A protein surface that mixes charged and oily side chains poses a chemical problem: a binder must cover the oily parts without leaving any charge stripped of both water and a partner. Here that surface belongs to a winged helix-turn-helix transcriptional regulator, and the binder is a 118-residue nanobody.

Target: MVDRLANQVDKEARDLAVLRAVVAEGPIGIVRLSDRTDLPEHKVRYSLRMLENDGLVQPTPSGAVPADDIEDQVAAIDDGIDRLIDRIRSMQDVL

Starting nanobody: EVQLVESGGGLVQPGGSLRLSCTASGMDISHEKVGWYRQAPGNQRELAATIGKLGFPIYADSVKGRFTISRDKNTVYLQMNSLKPEDTAVYYCHLSVYIGGGITEHYWGQGTQVTVSS

The two are predicted to dock like this:
């Protein structure tokens, strides 16, 4: 049961690591992202697709770049993490 | 209790560089929201740079490309290059800690003066 949650957290952590590298070094391509994140290229490619779908990165001919409003979106992610921590703590109270 | 101690301020000529440090005693800040605000005489305190829980830096437009924020376990840094007279202000370290239940605690340093003048 909690294994599915842990797997999802791992997927989110990989996507965030890729996002951080795009924000820091964009425009940046898959090979350099793989090097910077220490992730296989296929996972980087998957993470970029998820980040693009979420509107966090944009593809360009020179590589991935952050979305124009990335600063607002990162602030929202920070707040969302706080709420997830509260929800996990609430689960401990039930258990 | 967390205490923030800033250092690295001073007097510098236009175009010069300074590196500010803020040490958080008693706390690992490597995953906290921490940064620098500044206040010039007669103005409200404004954001200069912050680095979030996930390591994403945010800069005020007026300092982008000139300032770089970074951090280690208990210290946050602000590298200030190409300084302008308009950067003259007291720079305050700020730490934001979520303690649960929708409550965030805020800590401020005492401030360090940065003066950019010929």
């Amino acid at each position: 049961m909690v294994d599915r949650l842990a797997n999802q957290v791992d997927k989110e952590a990989r996507d965030l690591a890729v996002l951080r590298a795009v924000v820091a070094e964009g425009p940046i391509g898959i090979v350099r992202l793989s090097d910077r994140t220490d992730l296989p290229e296929h996972k980087v490619r998957y993470s970029l697709r998820m980040l693009e779908n979420d509107g966090l990165v944009q593809p360009t001919p020179s590589g991935a770049v952050p979305a124009d409003d990335i600063e607002d979106q990162v602030a929202a992610i920070d707040d969302g993490i706080d709420r997830l921590i509260d929800r996990i703590r609430s689960m401990q109270d039930v258990l | 209790e967390v205490q923030l101690v800033e250092s690295g301020g001073g007097l510098v000529q236009p175009g010069g560089s300074l590196r500010l440090s803020c040490t958080a005693s008693g706390m690992d800040i490597s995953h906290e929201k921490v940064g620098w605000y500044r206040q010039a005489p007669g103005n409200q305190r404004e954001l200069a740079a912050t680095i979030g829980k996930l390591g994403f830096p945010i800069y005020a437009d007026s300092v982008k490309g000139r300032f770089t924020i970074s951090r280690d376990k208990n210290t946050v840094y602000l590298q200030m290059n190409s300084l302008k007279p308009e950067d003259t202000a007291v720079y305050y370290c700020h730490l934001s800690v979520y303690i649960g239940g929708g409550i965030t605690e805020h800590y401020w340093g005492q401030g360090t003066q940065v003066t950019v003048s010929s």

Every structure and outcome below is a prediction, with no affinity measurement behind it. Positions run sequentially along each chain, without an antibody numbering scheme. Mutations are always in the binder, and each variant is made from the parent, the best design so far.

## Variant 1: positions 56 and 98

Do F to R at position 56, in the CDR2 loop, and Y to M at position 98, in CDR3, compromise binding relative to the parent?

Result: Yes, they compromise predicted binding. Neither design can be placed reliably on the target, so contacts cannot explain it. Two aromatic rings go at once, and either could matter.

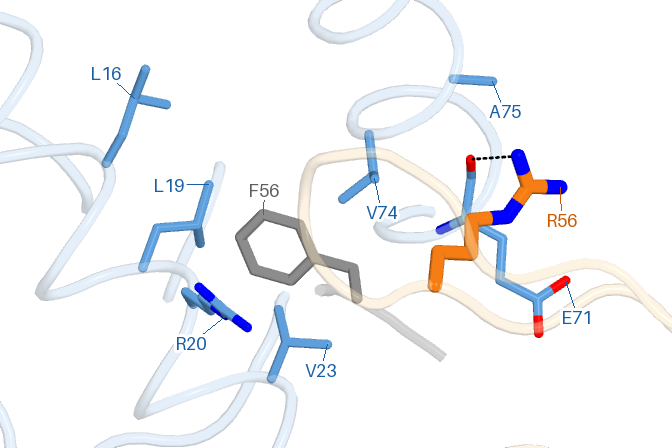
F to R at position 56 near target L19, R20, V23 and V74, with the old side chain gray, the new one orange and target residues blue. Throughout, dashed lines are the polar contacts of just the one model drawn; the text follows the consensus of the predictions, so the two can differ.

## Variant 2: position 58

Is I to K at position 58, in CDR2, bad news for binding?

Result: No, the prediction is neutral news. Trading a branched hydrocarbon for a flexible positive side chain leaves the pose uncertain, and the parent stays.

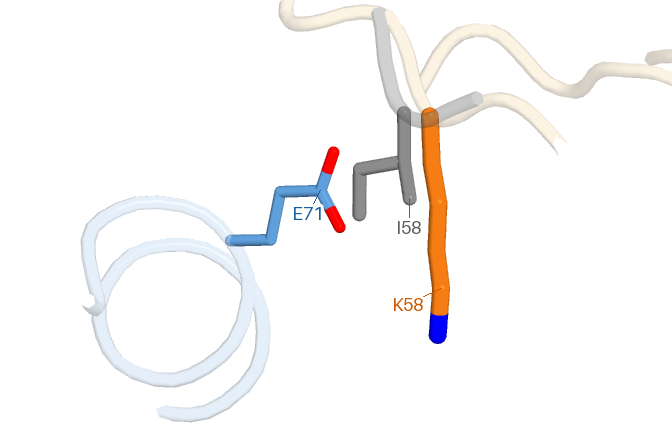
I to K at position 58, with target E71.

## Variant 3: position 56

In what direction, if any, does F to R at position 56 move binding on its own?

Result: Downward, as computed. This isolates one mutation from variant 1. There are no dependable contacts to inspect, but a fair inference is that this position suits a nonpolar ring better than a charged arginine.

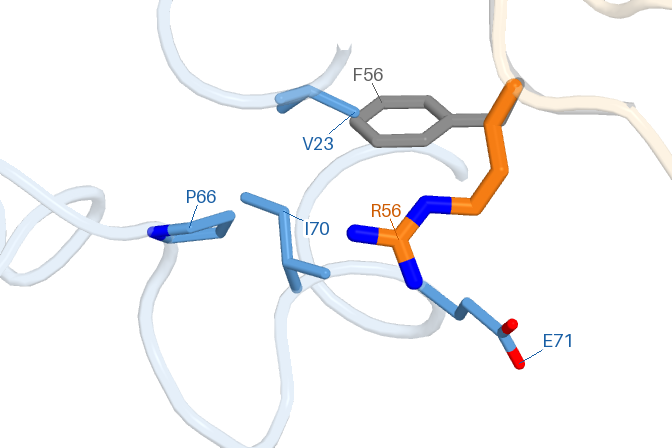
F to R at position 56, the old binder laid onto the new pose, with target V23, P66, I70 and E71.

## Variant 4: positions 54 and 98

Do L to N at position 54, in CDR2, and Y to Q at position 98 make the association less stable?

Result: Yes, the modelled association is less stable. Both introduce polar amides, so lost hydrophobic surface is a possible cause, though the pose is too uncertain to tell.

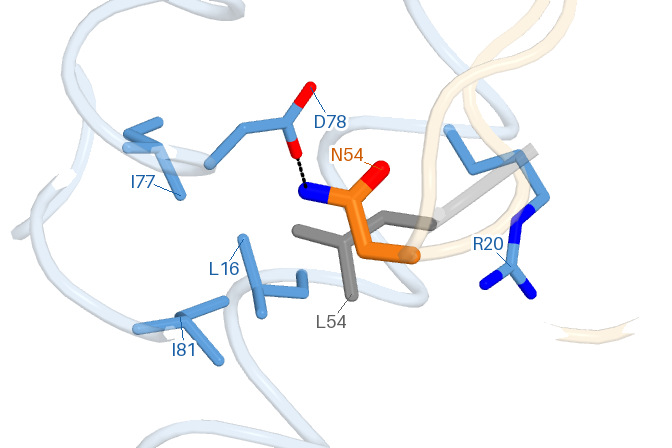
L to N at position 54, with target L16, R20, I77, D78 and I81.

## Variant 5: positions 101 and 102

Do G to K at position 101 and G to S at position 102 affect binding?

Result: They don't appear to in the prediction. These CDR3 glycines seem to tolerate the added side chains, but no clear binding arrangement emerges, and neither mutation is kept.

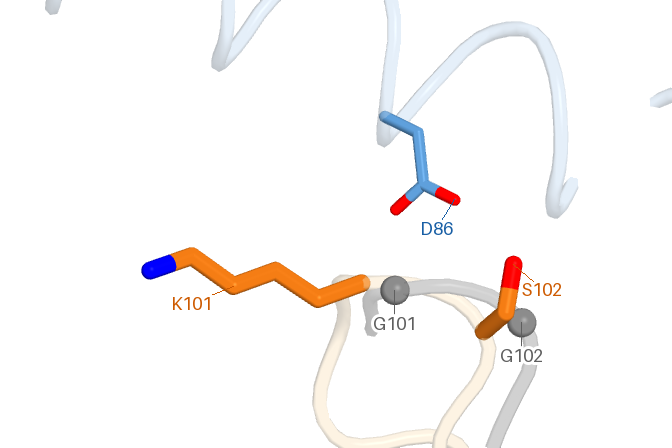
G to K at position 101 and G to S at position 102, with target D86.

## Variant 6: positions 53 and 54

Is the variant with K to H at position 53 and L to N at position 54 a poorer binder than the parent?

Result: Yes, it is predicted to be poorer. CDR2 gives up a dependable positive charge and an oily side chain. Asparagine at 54 has now featured in two losses, but never alone and never with a trustworthy pose.

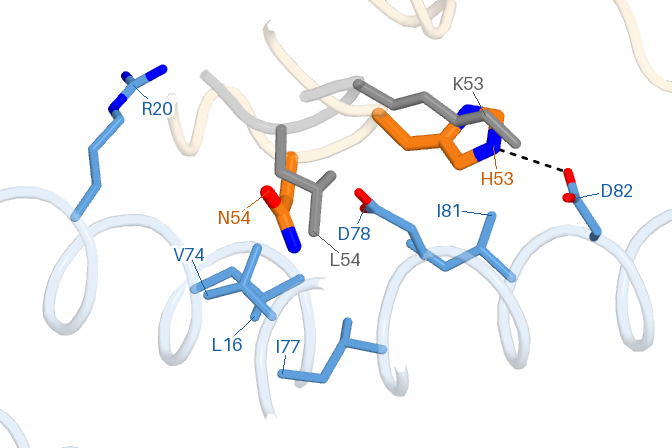
K to H at position 53 and L to N at position 54, with target R20, I77, D78, I81 and D82.

## Variant 7: positions 59 and 98

Do Y to F at position 59, in CDR2, and Y to L at position 98 compromise binding?

Result: Yes, computed binding is weaker. The first removes only a hydroxyl, while the second removes both hydroxyl and ring. With the placement unresolved, neither can be singled out.

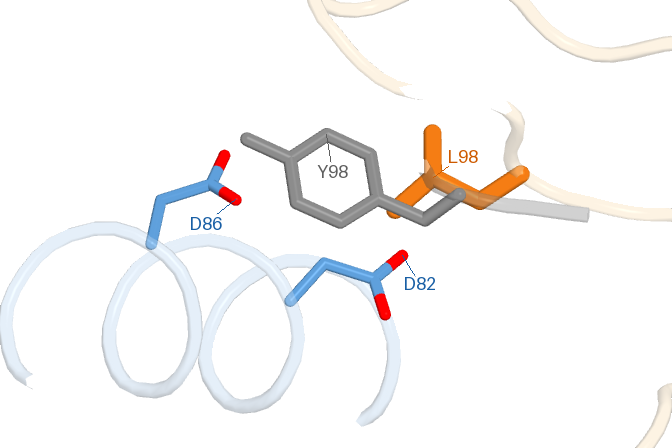
Y to L at position 98, with target D82 and D86.

## Variant 8: positions 53 and 55

Are K to S at position 53 and G to P at position 55 bad news?

Result: Yes, predicted binding suffers. Serine removes a charge, and proline restricts a backbone that glycine leaves free. Either might disturb CDR2, though no reliable contacts support this.

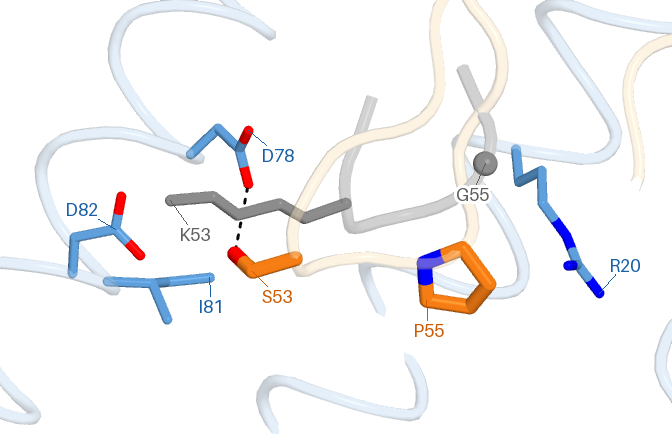
K to S at position 53 and G to P at position 55, with target R20, D78, I81 and D82.

## Variant 9: positions 98 and 100

Which way, if any, do Y to I at position 98 and G to S at position 100 move binding?

Result: Downward in the model, with the pose still unsettled. Four different replacements of binder Y98 have now accompanied losses. That suggests the tyrosine is useful, although each comes with a second mutation.

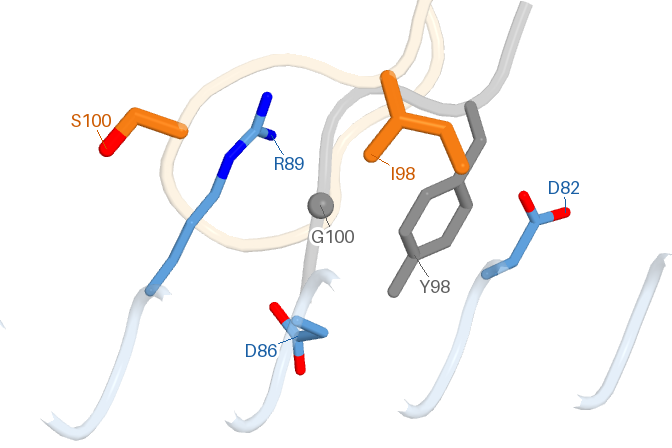
Y to I at position 98 and G to S at position 100, with target D82, D86 and R89.

## Variant 10: position 101

Does G to S at position 101 make the association less stable?

Result: No, predicted stability is about the same. As in variant 5, this position accepts a side chain without apparent benefit or a settled pose. Glycine stays.

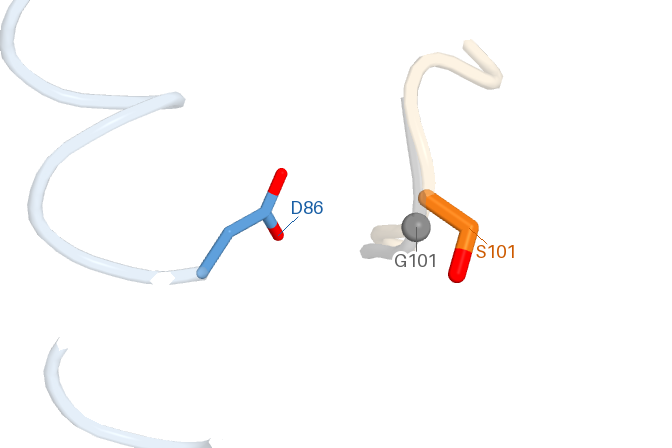
G to S at position 101, with target D86.

## Variant 11: positions 53 and 58

Do K to N at position 53 and I to Y at position 58 affect how the nanobody binds?

Result: They seem to: predicted binding weakens. All three variants that replace binder K53 fare worse, so its charge may help against this acid-rich target. None isolates it, however, or yields usable contacts.

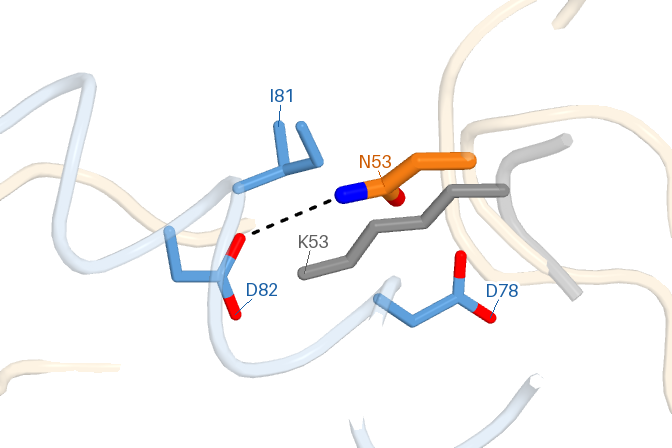
K to N at position 53, with target D78, I81 and D82.

## Variant 12: positions 52 and 58

Is the variant with G to I at position 52 and I to Y at position 58 a poorer binder than the parent?

Result: No, it is predicted to be a better binder, and it becomes the parent. The nanobody now takes a well-defined position. In CDR2, I52 rests against target V74 and D78, while Y58 lies against target E71 and hydrogen-bonds to the backbone of E71 and A75.

Isoleucine offers packing surface that glycine lacks, and tyrosine combines a broad ring with a hydrogen-bonding tip. Both plausibly help seat the loop. Variant 11 also carries Y58, but its mutation at 53 prevents a clean division of credit.

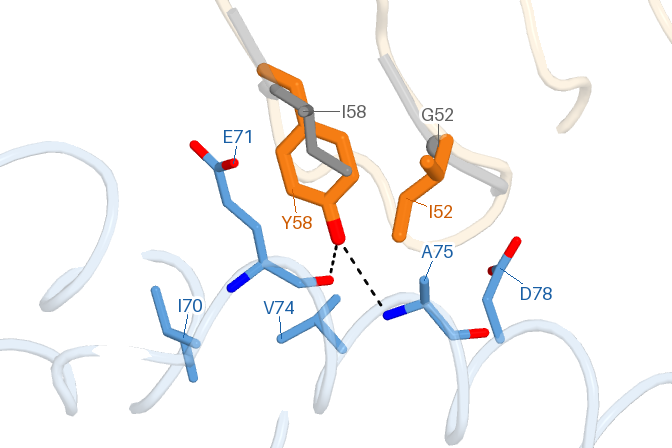
G to I at position 52 and I to Y at position 58, with target E71, V74, A75 and D78.

## Variant 13: positions 99 and 104

Do I to L at position 99 and T to S at position 104 compromise binding relative to the parent?

Result: No, they are a predicted improvement, and both carry forward. Neither CDR3 position touches the target consistently, before or after, so contacts do not explain the gain. An effect on loop shape is possible.

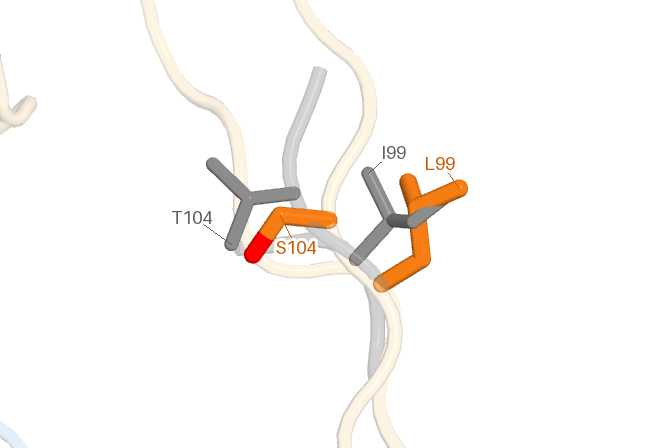
I to L at position 99 and T to S at position 104, with no target residue close enough to draw.

## Variant 14: positions 54 and 58

Are L to R at position 54 and Y to N at position 58 bad news for binding?

Result: Yes, predicted binding suffers badly. In the parent, L54 nestles against target I77, D78 and I81, and its backbone hydrogen-bonds to target R20 and D78. Binder Y58 leans on target E71. The variant has no dependable pose.

Arginine would bring a charge beside two isoleucines and near another arginine, while asparagine cannot cover as much surface as a ring. Either mismatch could contribute.

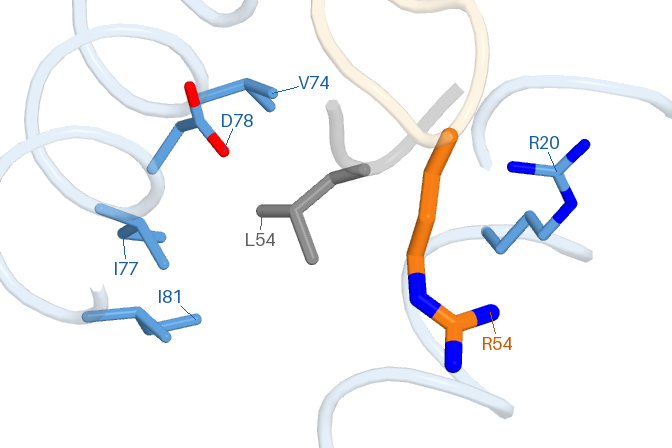
L to R at position 54, with target R20, V74, I77, D78 and I81.

## Variant 15: positions 98 and 102

In what direction, if any, do Y to R at position 98 and G to E at position 102 move binding?

Result: Sharply downward, by prediction. The parent's Y98 lies against target D82 and D86 and hydrogen-bonds to D86, which binder G102 only grazes. After the mutations, the placement becomes uncertain.

Arginine looks attractive beside two aspartates, but it may not reproduce the ring's fit. Glutamate at 102 may also be repelled by D86.

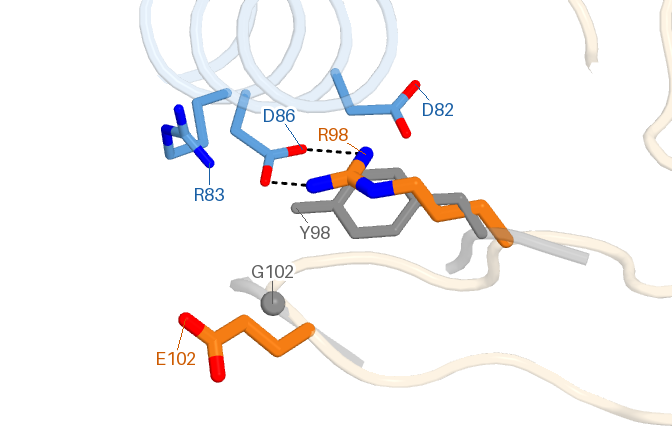
Y to R at position 98 and G to E at position 102, with target D82, R83 and D86.

## Variant 16: positions 57 and 59

Do P to L at position 57 and Y to G at position 59 make the association less stable?

Result: Yes, it is expected to be less stable. Binder P57 only brushes target E71, and Y59 has no lasting target contact, nor does either replacement. Elsewhere, however, the backbone of binder K53 loses its hydrogen bond to target D78.

Removing a proline and adding a glycine both free the backbone, so a looser CDR2 may explain this effect at a distance.

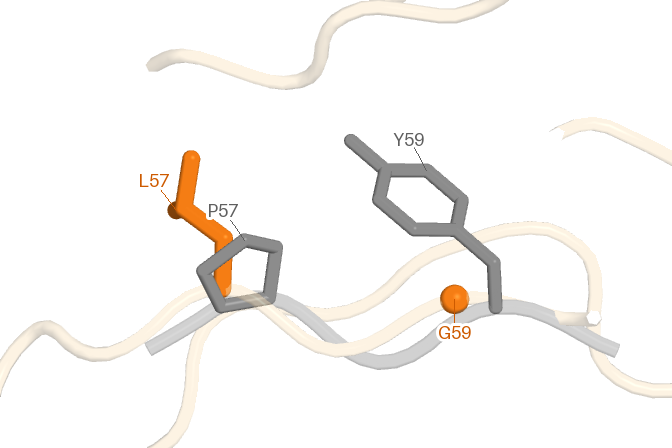
P to L at position 57 and Y to G at position 59, with no target residue near enough to draw.

## Variant 17: position 52

Does I to K at position 52 affect how the nanobody binds?

Result: It seems to: computed binding weakens greatly. The parent's I52 presses against target V74 and D78, and lysine alone is enough to unsettle the pose. Although D78 might seem to invite a positive charge, this spot appears to need a branched nonpolar side chain against the valine.

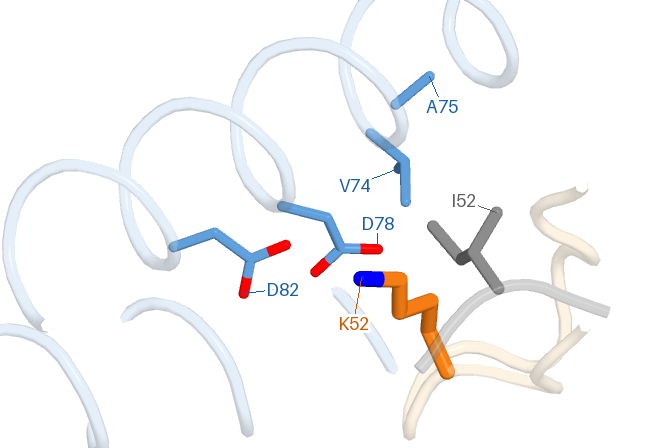
I to K at position 52, with target V74, A75, D78 and D82.

## Variant 18: positions 52 and 98

Is the variant with I to N at position 52 and Y to H at position 98 a poorer binder than the parent?

Result: Yes, it is predicted to be far poorer, and it cannot be placed with confidence. Asparagine puts a polar amide where isoleucine meets target V74. Histidine keeps a ring but is shorter than tyrosine, and may miss the hydrogen bond to target D86. The loss fits variant 17, though the two effects cannot be separated.

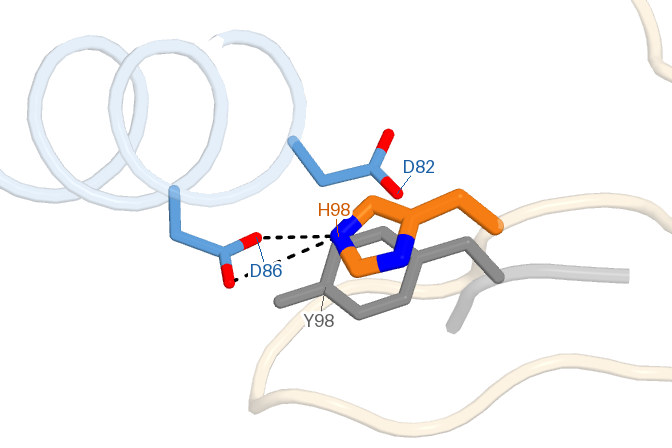
Y to H at position 98, with target D82 and D86.

## Variant 19: position 59

Does Y to R at position 59 compromise binding relative to the parent?

Result: No, it is a large predicted improvement, and it is kept. Where tyrosine has no lasting contact, R59 forms a salt bridge with target E71 and hydrogen-bonds to it through its own backbone. Neighbouring Y58 gains packing and a hydrogen bond with target D72, while binder K64 loses its salt bridge to E71.

Arginine seems to take over as the partner of E71 and help settle this end of CDR2. Glycine, tried here in variant 16, offers no such charge.

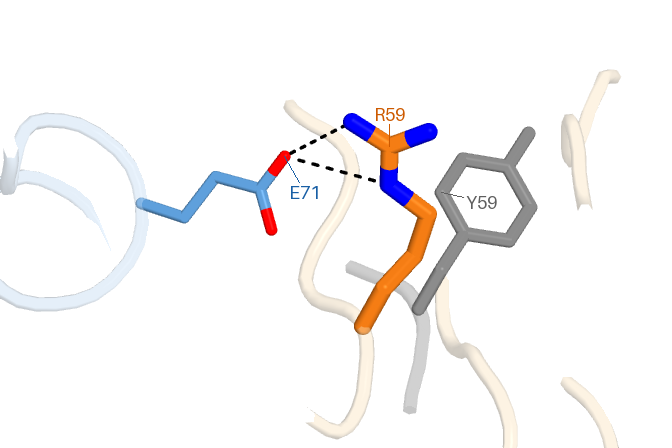
Y to R at position 59, with target E71.

## What this target wants

Variant 19 is the best design overall, with predicted binding far better than the start and a confidently modelled interface. It carries G to I at position 52, I to Y at position 58, Y to R at position 59, I to L at position 99 and T to S at position 104.

Final nanobody: EVQLVESGGGLVQPGGSLRLSCTASGMDISHEKVGWYRQAPGNQRELAATIIKLGFPYRADSVKGRFTISRDKNTVYLQMNSLKPEDTAVYYCHLSVYLGGGISEHYWGQGTQVTVSS

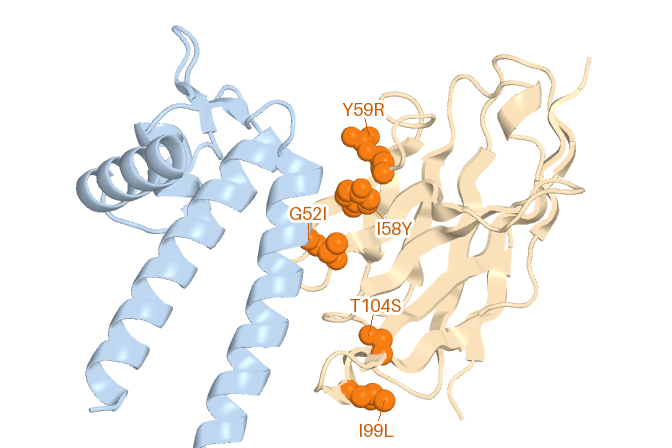
The whole final complex, target pale blue and binder pale orange, with side chains that differ from the start as orange spheres.

The predictions favor a nonpolar core in CDR2, laid against the target's helices. Binder I52 meets target V74 and D78, binder L54 meets target I77, D78 and I81, and the ring of binder F56 covers target L19, R20, V23 and V74.

Around that core, they favor positive charges and tyrosines facing the target's acids. Binder K53 forms salt bridges with D78 and D82, and binder R59 with E71. The binder's Y58 and Y98 combine packing with hydrogen bonds to target D72 and D86, respectively. Backbone hydrogen bonds from binder positions 53, 54, 59 and 101 suggest that loop shape matters too. Binder L99 and S104 are favored as a pair, for reasons the contacts leave open.

The clearest things to avoid are lysine at 52 and arginine at 56, each of which lowers predicted binding alone. Paired mutations also argue, less directly, against replacing K53, L54 or Y98, or adding and removing prolines in CDR2. Even on this acidic target, the predictions favor added positive charge only where it can pair with an acid without displacing nonpolar packing.